Residue replacements in a nanobody against a bacterial DUF2283 protein

The starting design is a 120-residue nanobody that sits against the strands and loops of a bacterial DUF2283 domain-containing protein, using its framework as well as its CDR loops. All structures and effects described here are computational predictions, unconfirmed by experiment.

Target sequence: MRAKYYQEDDLLVIELVKKAYVEAEKIGSFIVHYDKNKQPVLVEILNASKLLKETSKALPTNLRQSIFSAT

Starting nanobody: DVQLVESGGGLVQAGGSLGLSCAASGTISSVNTMGWYRQAPGKQREMVATSTSGGSTVYADSAKGRFTISRDNAKNTVYLQMNSLKPEDTAVYYCNYRFFDSSGDLRRYWGQGTQVTVSS

Predicted starting complex, target first:
Amino acid sequence: MRAKYYQEDDLLVIELVKKAYVEAEKIGSFIVHYDKNKQPVLVEILNASKLLKETSKALPTNLRQSIFSAT
Amino acid sequence: DVQLVESGGGLVQAGGSLGLSCAASGTISSVNTMGWYRQAPGKQREMVATSTSGGSTVYADSAKGRFTISRDNAKNTVYLQMNSLKPEDTAVYYCNYRFFDSSGDLRRYWGQGTQVTVSS
């Protein structure tokens, strides 16, 4: 599983598997891409900074700092 | 690499309509996603609508019901029909082209942007 953040449009892309995708469906702030067998292969998270900020509040401070300060 | 040329922007009064188009050329992938994003002054660039080469479309909540994305795969061109325009739709609209390369890396390309201004 690979993740990449694109600052231009506040987009987090999570590659679940390395497969071609043919369909997309928006579920809230998530765009799920599927292969021809309806298996999810990639997720795009819109407005990802807001999601990360809110979910990070559930983390211990040292873990949050480690995750978001690492470059 | 991929080059994108947007057109169709301009000034329109609230409630009006405007059509955008974007043609892609260069290193074209048969499996790709094209879409429209916008960026208002002082704001983050945001997705408006996307269309996969396989025919799926997705819309931002702000665009749903007012905007329609379509594409012509033979011309590698994507279109955005914008109806019932509001002043908050004022932004630079960017065409986006993306695909997964042979290494599995997502490649993303942006156009130069076209200004859409909606006056109240």
């Amino acid at each position: 599983m690979r993740a990449k953040y694109y600052q231009e449009d506040d987009l987090l892309v999570i590659e679940l598997v390395k497969k071609a995708y043919v369909e997309a469906e928006k579920i809230g702030s998530f765009i799920v891409h599927y292969d021809k067998n309806k298996q999810p292969v990639l997720v795009e998270i819109l407005n990802a900074s807001k999601l990360l900020k809110e979910t990070s509040k559930a983390l211990p401070t040292n873990l949050r700092q480690s995750i978001f300060s690492a470059t | 690499d991929v080059q994108l040329v947007e057109s169709g922007g301009g000034l329109v009064q609230a409630g009006g309509s405007l059509g955008l188009s974007c043609a892609a050329s260069g290193t074209i992938s048969s499996v790709n996603t094209m879409g429209w994003y916008r960026q208002a002054p002082g704001k983050q660039r945001e997705m408006v609508a996307t269309s996969t080469s396989g025919g799926s479309t997705v819309y931002a909540d702000s665009a749903k019901g007012r905007f329609t994305i379509s594409r012509d795969n033979a011309k590698n061109t994507v279109y955005l029909q914008m109806n019932s325009l509001k002043p908050e739709d004022t932004a630079v609209y960017y065409c986006n082209y993306r695909f997964f390369d042979s290494s599995g890396d997502l490649r993303r390309y942006w156009g130069q942007g076209t200004q859409v201004t909606v006056s109240s």

Numbering runs sequentially along each chain, without an antibody scheme, and replacements are always in the binder. CDR2 lies along target residues Val22 to Lys26, while CDR3 meets target Tyr6, Val13, Tyr21 and Leu42 and forms salt bridges with Arg2, Asp9 and Glu44. The binder's framework residues Tyr37, Gln44, Arg45 and Trp110 gather around the acidic target loop containing Asp9. Each mutant is built on, and compared with, the best design so far, called the template.

Mutant 1 combines Val31→Thr in CDR1 with Arg98→Met in CDR3. The valine grazes target Tyr21, and the arginine pairs with target Glu44. The modelled interface improves greatly. Thr31 remains peripheral, Met98 rests against Glu44, and binder Gln44 and Gly104 gain hydrogen bonds to target Glu8 and Lys18, respectively. A neutral side chain may fit position 98 better, although the two replacements are not separated. Both enter the template.

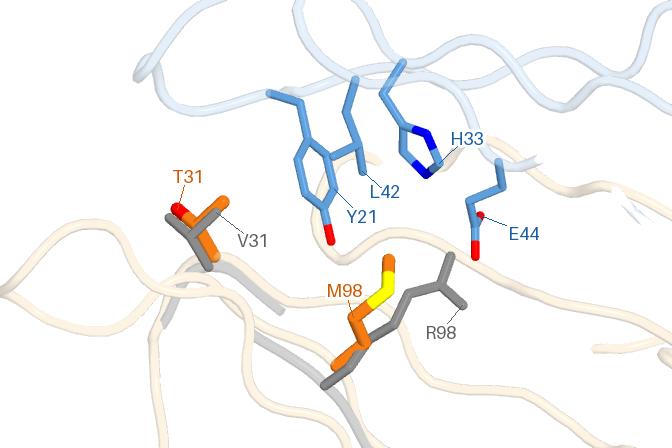
Arg98→Met and Val31→Thr near target Tyr21 and Glu44, with old side chains gray, new ones orange and target residues blue. Here and below, any dashes link polar atoms that lie close in one sampled model; the text follows the consensus of the predictions, so the two can differ.

Mutant 2 carries Arg108→Gly in CDR3, where arginine lies against target Tyr6 and forms a salt bridge with Asp9. The modelled interaction gets much weaker, and the binder can no longer be placed reliably. Glycine offers neither charge nor side-chain packing, which probably explains the loss.

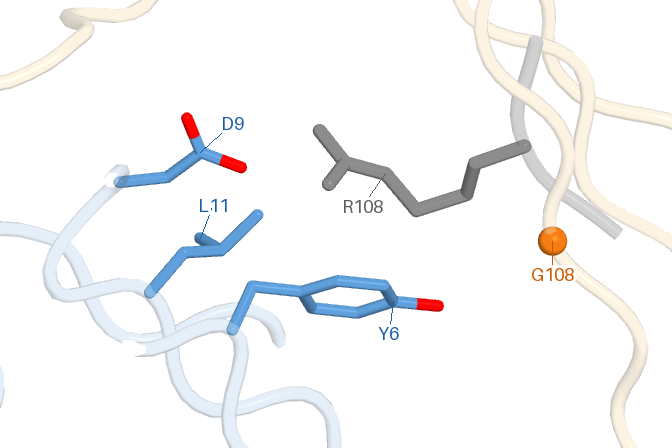
Arg108→Gly beside target Tyr6, Asp9 and Leu11.

Mutant 3 joins Ser56→Val in CDR2 to Arg108→Ser. Ser56 touches target Glu23 and hydrogen-bonds to the Ala24 backbone, while Arg108 holds target Tyr6 and Asp9. The modelled interface deteriorates sharply, leaving the arrangement uncertain. Valine lacks a hydroxyl, but losing the arginine could alone account for this.

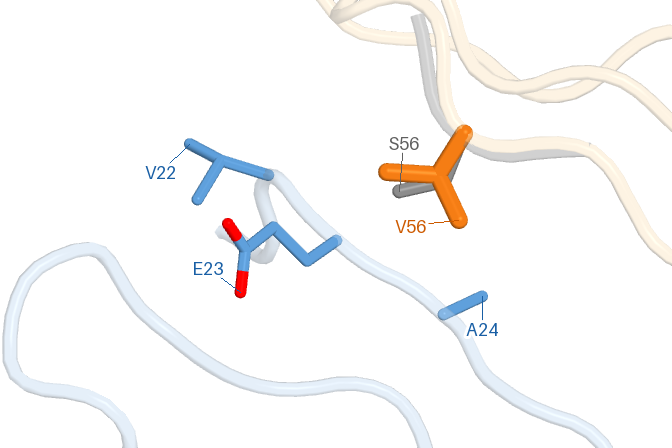
Ser56→Val, laid onto the template's pose, near target Val22, Glu23 and Ala24.

In mutant 4, Arg108→Ile puts a branched hydrocarbon at the position facing target Tyr6 and Asp9. The modelled interaction is far weaker, and no dependable complex emerges. Hydrophobic bulk apparently cannot stand in for arginine's reach and positive charge.

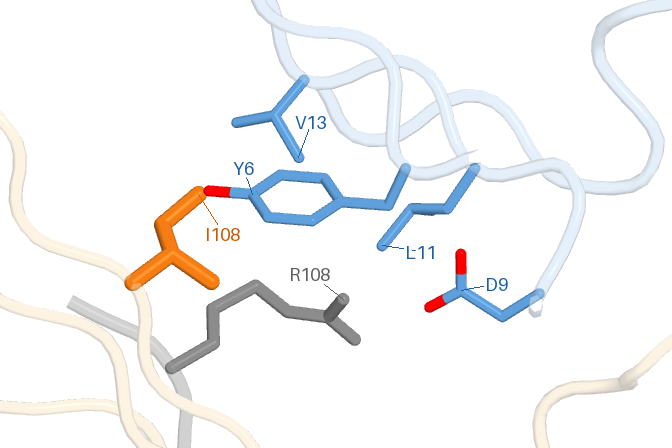
Arg108→Ile with target Tyr6, Asp9, Leu11 and Val13.

Mutant 5 introduces Val58→Asn, Gly104→Leu and Leu106→Pro. Val58 in CDR2 nestles among target Ala24, Glu25, Lys26 and Ile31; in CDR3, the Gly104 backbone bonds to target Lys18 and Leu106 covers target Tyr6 and Val13. A large deterioration of the modelled interface follows, with no trustworthy placement. Asparagine may be too polar for its site, and either other replacement could distort CDR3.

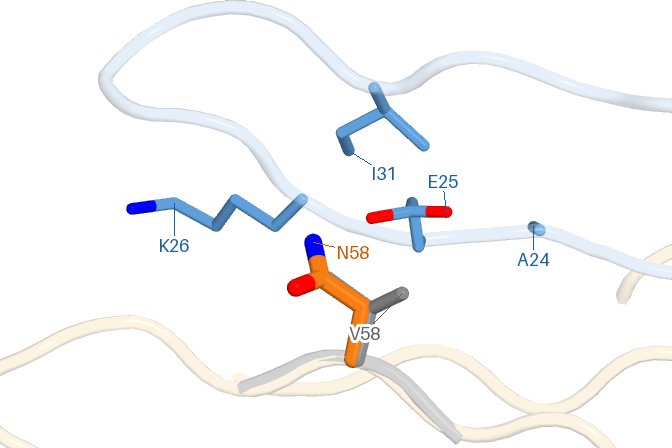
Val58→Asn, superposed on the template's pose, among target Ala24, Glu25, Lys26 and Ile31.

Mutant 6 comprises Val58→Tyr, Phe100→Asp and Arg108→Phe. Phe100 in CDR3 contacts target Glu15, Tyr21 and Leu42, while the valine and arginine occupy their sites at target Ile31 and Asp9. The modelled interaction weakens severely, and the binder's position is unresolved. Losing Arg108 may suffice, though tyrosine could crowd its neighbours and aspartate could repel Glu15.

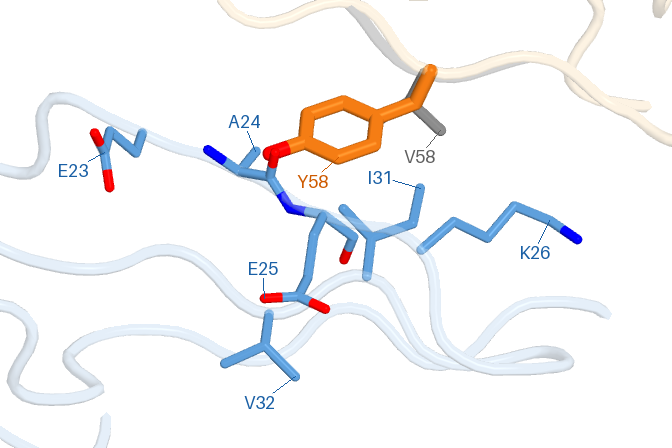
Val58→Tyr, placed on the template's pose, near target Ala24, Lys26 and Ile31.

Mutant 7 makes the replacement Gly104→Asp, at the residue whose backbone bonds to target Lys18. The modelled interface is essentially unchanged. Asp104 leans on Lys18 and makes a backbone hydrogen bond with target Arg2 instead, apparently an even trade. The template keeps glycine.

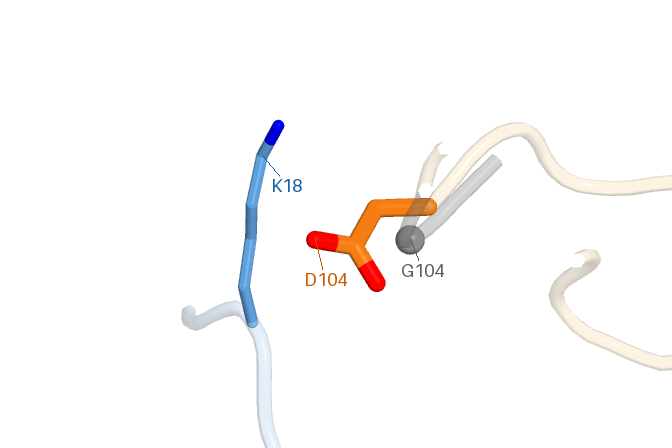
Gly104→Asp next to target Lys18.

Mutant 8, Phe100→Tyr, adds a hydroxyl to the ring lying against target Glu15, Tyr21 and Leu42. The modelled interaction gets stronger. Tyr100 preserves that packing and hydrogen-bonds to Glu15, although binder Met98 loses contact with target Glu44. A donor beside the carboxylate plausibly helps in this setting, and Tyr100 is carried forward.

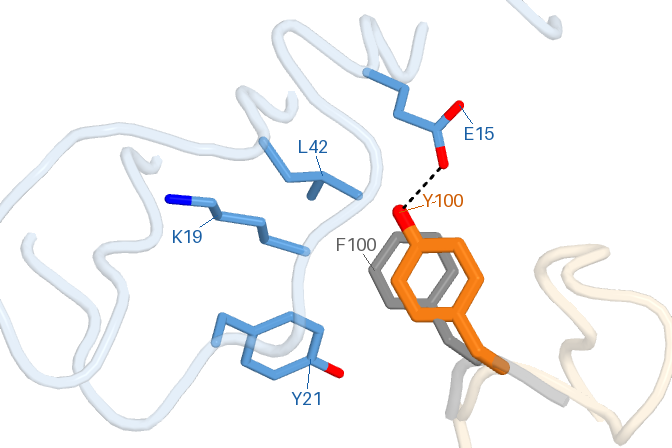
Phe100→Tyr among target Glu15, Lys19, Tyr21 and Leu42.

Mutant 9 has Thr33→Ser in CDR1, where threonine hydrogen-bonds to target Tyr21. Little changes in the quality of the modelled interface. Serine keeps the bond, suggesting that the methyl group is dispensable. Elsewhere, binder Leu106 reaches target Leu42 and binder Asp105 loses its salt bridge to target Arg2. Thr33 stays.

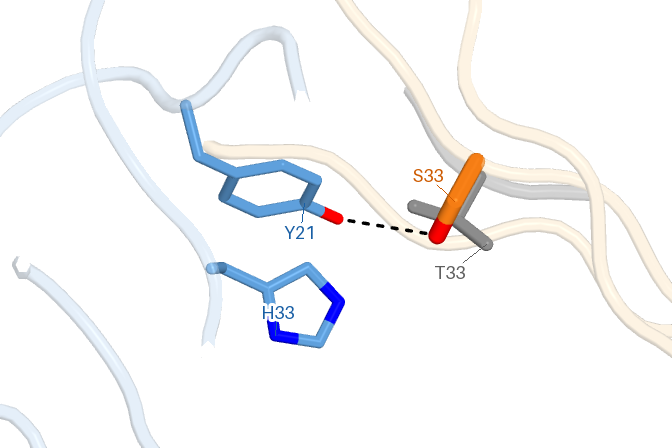
Thr33→Ser beside target Tyr21 and His33.

Mutant 10 brings together Gly54→Pro, Tyr59→Arg and Asp105→Asn. The first two positions, in CDR2, only skim target Val22 and Lys26, whereas Asp105 pairs with target Arg2. The modelled interface deteriorates. Asn105 hardly reaches Arg2, and Arg59 stays marginal. Pro54 and binder Thr52 now press on Val22, but Thr52 loses its bond to that residue's backbone and binder Ser56 loses packing with target Ala24. The missing charge pair or a shifted CDR2 could be responsible.

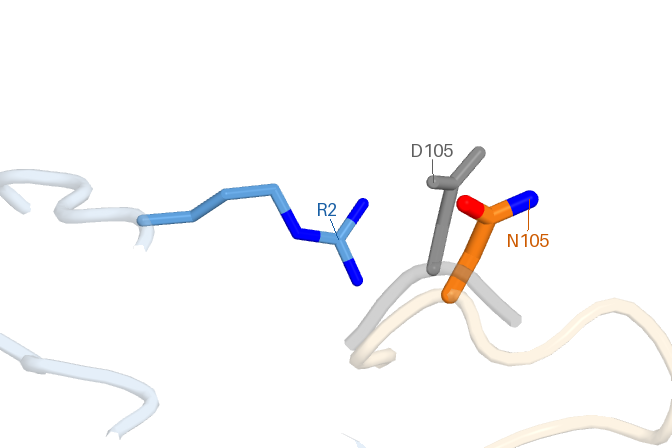
Asp105→Asn opposite target Arg2.

Mutant 11 pairs Gly55→Asp, at a CDR2 position without a regular partner, with Arg108→Leu, at the contact with target Tyr6 and Asp9. The modelled interaction becomes much weaker and yields no convincing orientation. As with isoleucine, the likely problem is a neutral side chain facing Asp9, though Asp55 may contribute.

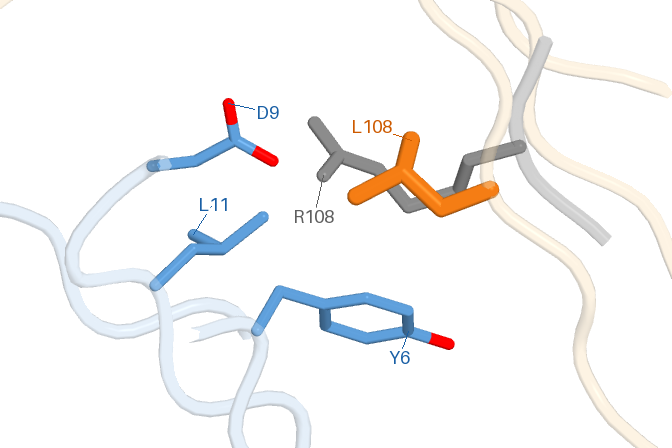
Arg108→Leu near target Tyr6, Asp9 and Leu11.

In mutant 12, Leu106→Ile alters the branching of a side chain resting on target Val13. The modelled interaction holds about level. Ile106 contacts target Leu42 instead, binder Met98 regains target Glu44, and binder Thr33 adds a backbone hydrogen bond with target Tyr21. This hydrophobic patch seems to accept either isomer, and the template retains leucine.

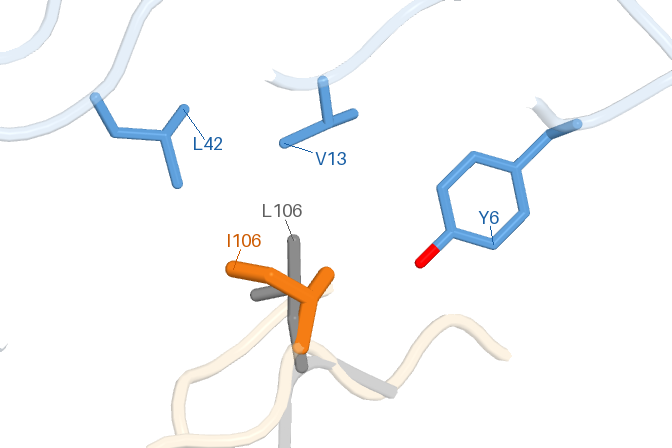
Leu106→Ile with target Tyr6, Val13 and Leu42.

Mutant 13 contains Gly54→Arg, Tyr100→Asp and Leu106→Gln. The glycine brushes target Val22, the tyrosine engages target Glu15, Tyr21 and Leu42, and the leucine meets target Val13. The modelled interface deteriorates greatly, and its geometry becomes unreliable. Polar side chains probably cover the hydrophobic patch poorly, and Asp100 would face a like charge, but no replacement can be singled out.

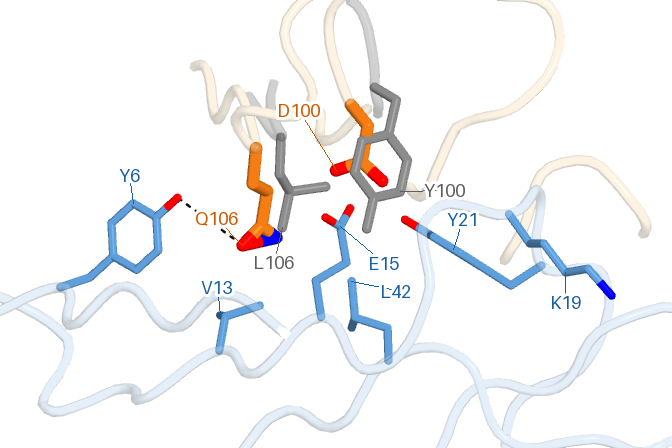
Leu106→Gln and Tyr100→Asp near target Val13, Glu15, Tyr21 and Leu42.

Mutant 14 contains Ile28→Thr, Gly54→Ser and Phe99→Leu. Neither Ile28 in CDR1 nor Phe99 in CDR3 contacts the target consistently, and Gly54 just reaches target Val22. The modelled interface improves. Ser54 settles against Val22 and binder Thr31 against target Ala20 and Tyr21, while binder Ser56 gives up packing with target Ala24. Thr28 and Leu99 still lack steady partners but might adjust the loops indirectly. Proline also reached Val22 in mutant 10, so that contact alone need not explain the gain. All three replacements join the template.

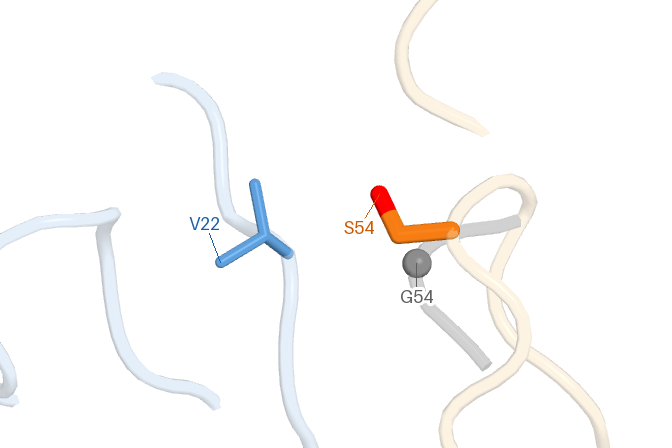
Gly54→Ser beside target Val22.

Mutant 15 combines Thr33→Tyr and Arg108→Tyr, replacing the hydrogen-bond partner of target Tyr21 and the salt-bridge partner of target Asp9. The result is a far weaker modelled interaction without a well-defined complex. An aromatic ring seems no substitute for the charge at position 108, and Tyr33 may also be too large.

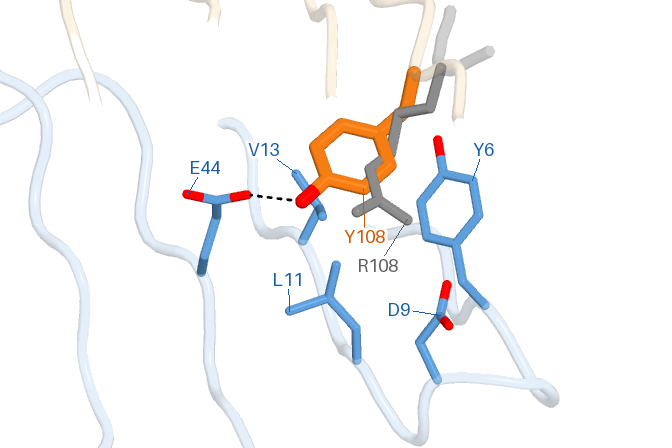
Arg108→Tyr among target Tyr6, Asp9, Leu11, Val13 and Glu44.

Mutant 16 carries Val58→Ile, in the site bounded by target Ala24 to Lys26 and Ile31, and Asp105→Arg, at the salt bridge with target Arg2. The modelled interaction gets weaker. Ile58 keeps the same neighbours, whereas Arg105 has no lasting contact. Charge reversal opposite Arg2 is therefore the likelier cause.

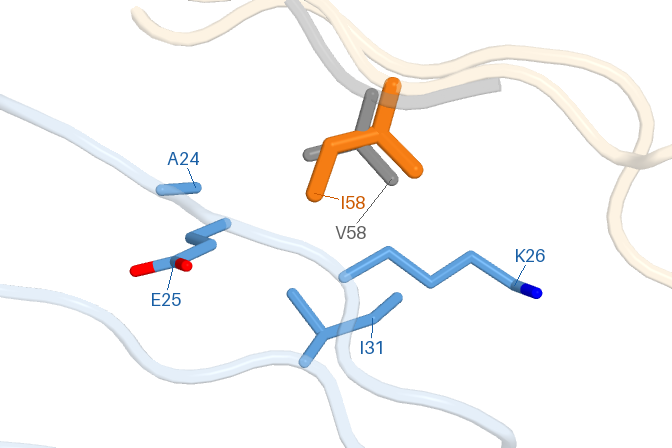
Val58→Ile with target Ala24, Glu25, Lys26 and Ile31.

Mutant 17 alters CDR2 through Ser56→Gln and Tyr59→Phe. The serine touches target Glu23 and bonds to the Ala24 backbone, and the tyrosine grazes target Lys26. The modelled interface deteriorates markedly. Gln56 still meets Glu23 but lacks the hydrogen bond, Phe59 remains peripheral, and binder Thr31 loses its packing with target Tyr21. Glutamine is probably too long to reproduce serine's close approach to the backbone.

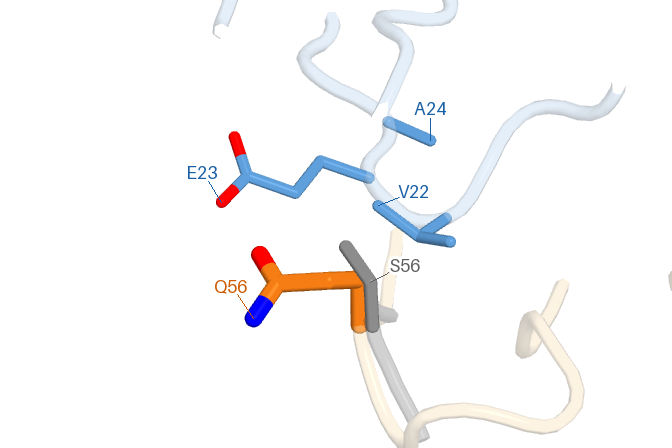
Ser56→Gln alongside target Val22, Glu23 and Ala24.

In mutant 18, Ser56→Lys and Tyr100→Ala replace the residue bonded to target Ala24 and the ring engaging target Glu15 and Tyr21. The modelled interaction weakens greatly, and the binder finds no reliable seat. Lysine may fit as poorly as glutamine appears to, while alanine would leave Tyr21 less covered.

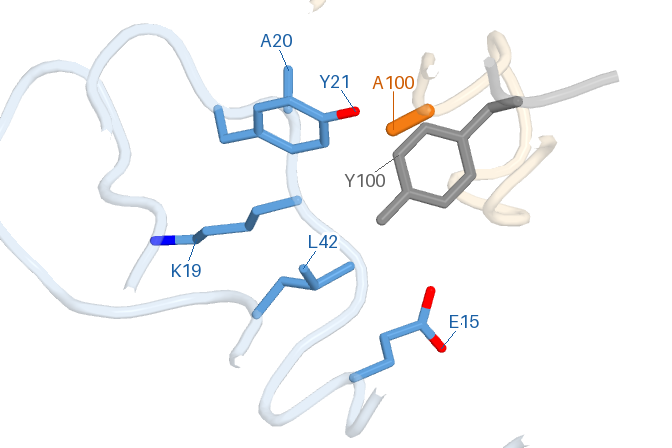
Tyr100→Ala near target Glu15, Tyr21 and Leu42.

Mutant 19 is the reversal Tyr100→Phe, where tyrosine bonds to target Glu15 and lies against Tyr21. The modelled interaction stays about the same. Phe100 lacks the bond but contacts target Glu15, Tyr21 and Leu42, and binder Leu106 regains target Tyr6. Packing may compensate here, suggesting that the hydroxyl's benefit in mutant 8 depends on the surrounding sequence. Tyr100 is retained.

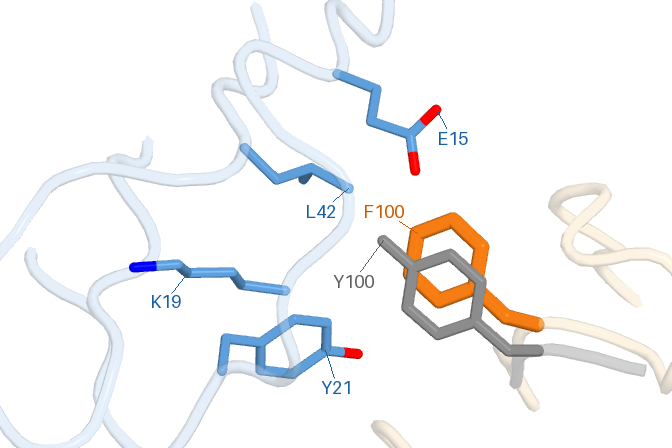
Tyr100→Phe among target Glu15, Lys19, Tyr21 and Leu42.

The best design overall is mutant 14, which carries Ile28→Thr, Val31→Thr, Gly54→Ser, Arg98→Met, Phe99→Leu and Phe100→Tyr. Its modelled interface is greatly improved over the start and is predicted with confidence.

Best nanobody: DVQLVESGGGLVQAGGSLGLSCAASGTTSSTNTMGWYRQAPGKQREMVATSTSSGSTVYADSAKGRFTISRDNAKNTVYLQMNSLKPEDTAVYYCNYMLYDSSGDLRRYWGQGTQVTVSS

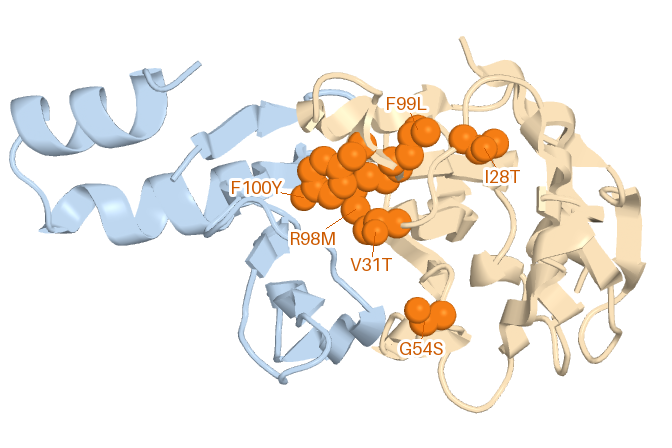
The whole final complex, with the target pale blue, the binder pale orange and side chains that differ from the start as orange spheres.

Against this target, the predictions most clearly favor arginine at binder position 108, lying on target Tyr6 and pairing with Asp9 in the loop that the framework surrounds. Elsewhere in CDR3 they favor tyrosine or phenylalanine at 100 against target Tyr21, leucine or isoleucine at 106 by target Val13 and Leu42, and probably aspartate at 105 opposite target Arg2. A small hydroxyl-bearing residue suits position 33, also facing Tyr21. In CDR2, combined replacements point to serine at 56 for the target's Ala24 backbone, a compact hydrophobic residue at 58, and preserving the bond from Thr52 to target Val22. Met98 with Thr31, and Ser54 with Thr28 and Leu99, are supported only as groups. The predictions disfavor neutral side chains at 108 and, less certainly, larger residues at 56, loss of the ring at 100, proline or a polar residue at 106, and removal or reversal of the charge at 105.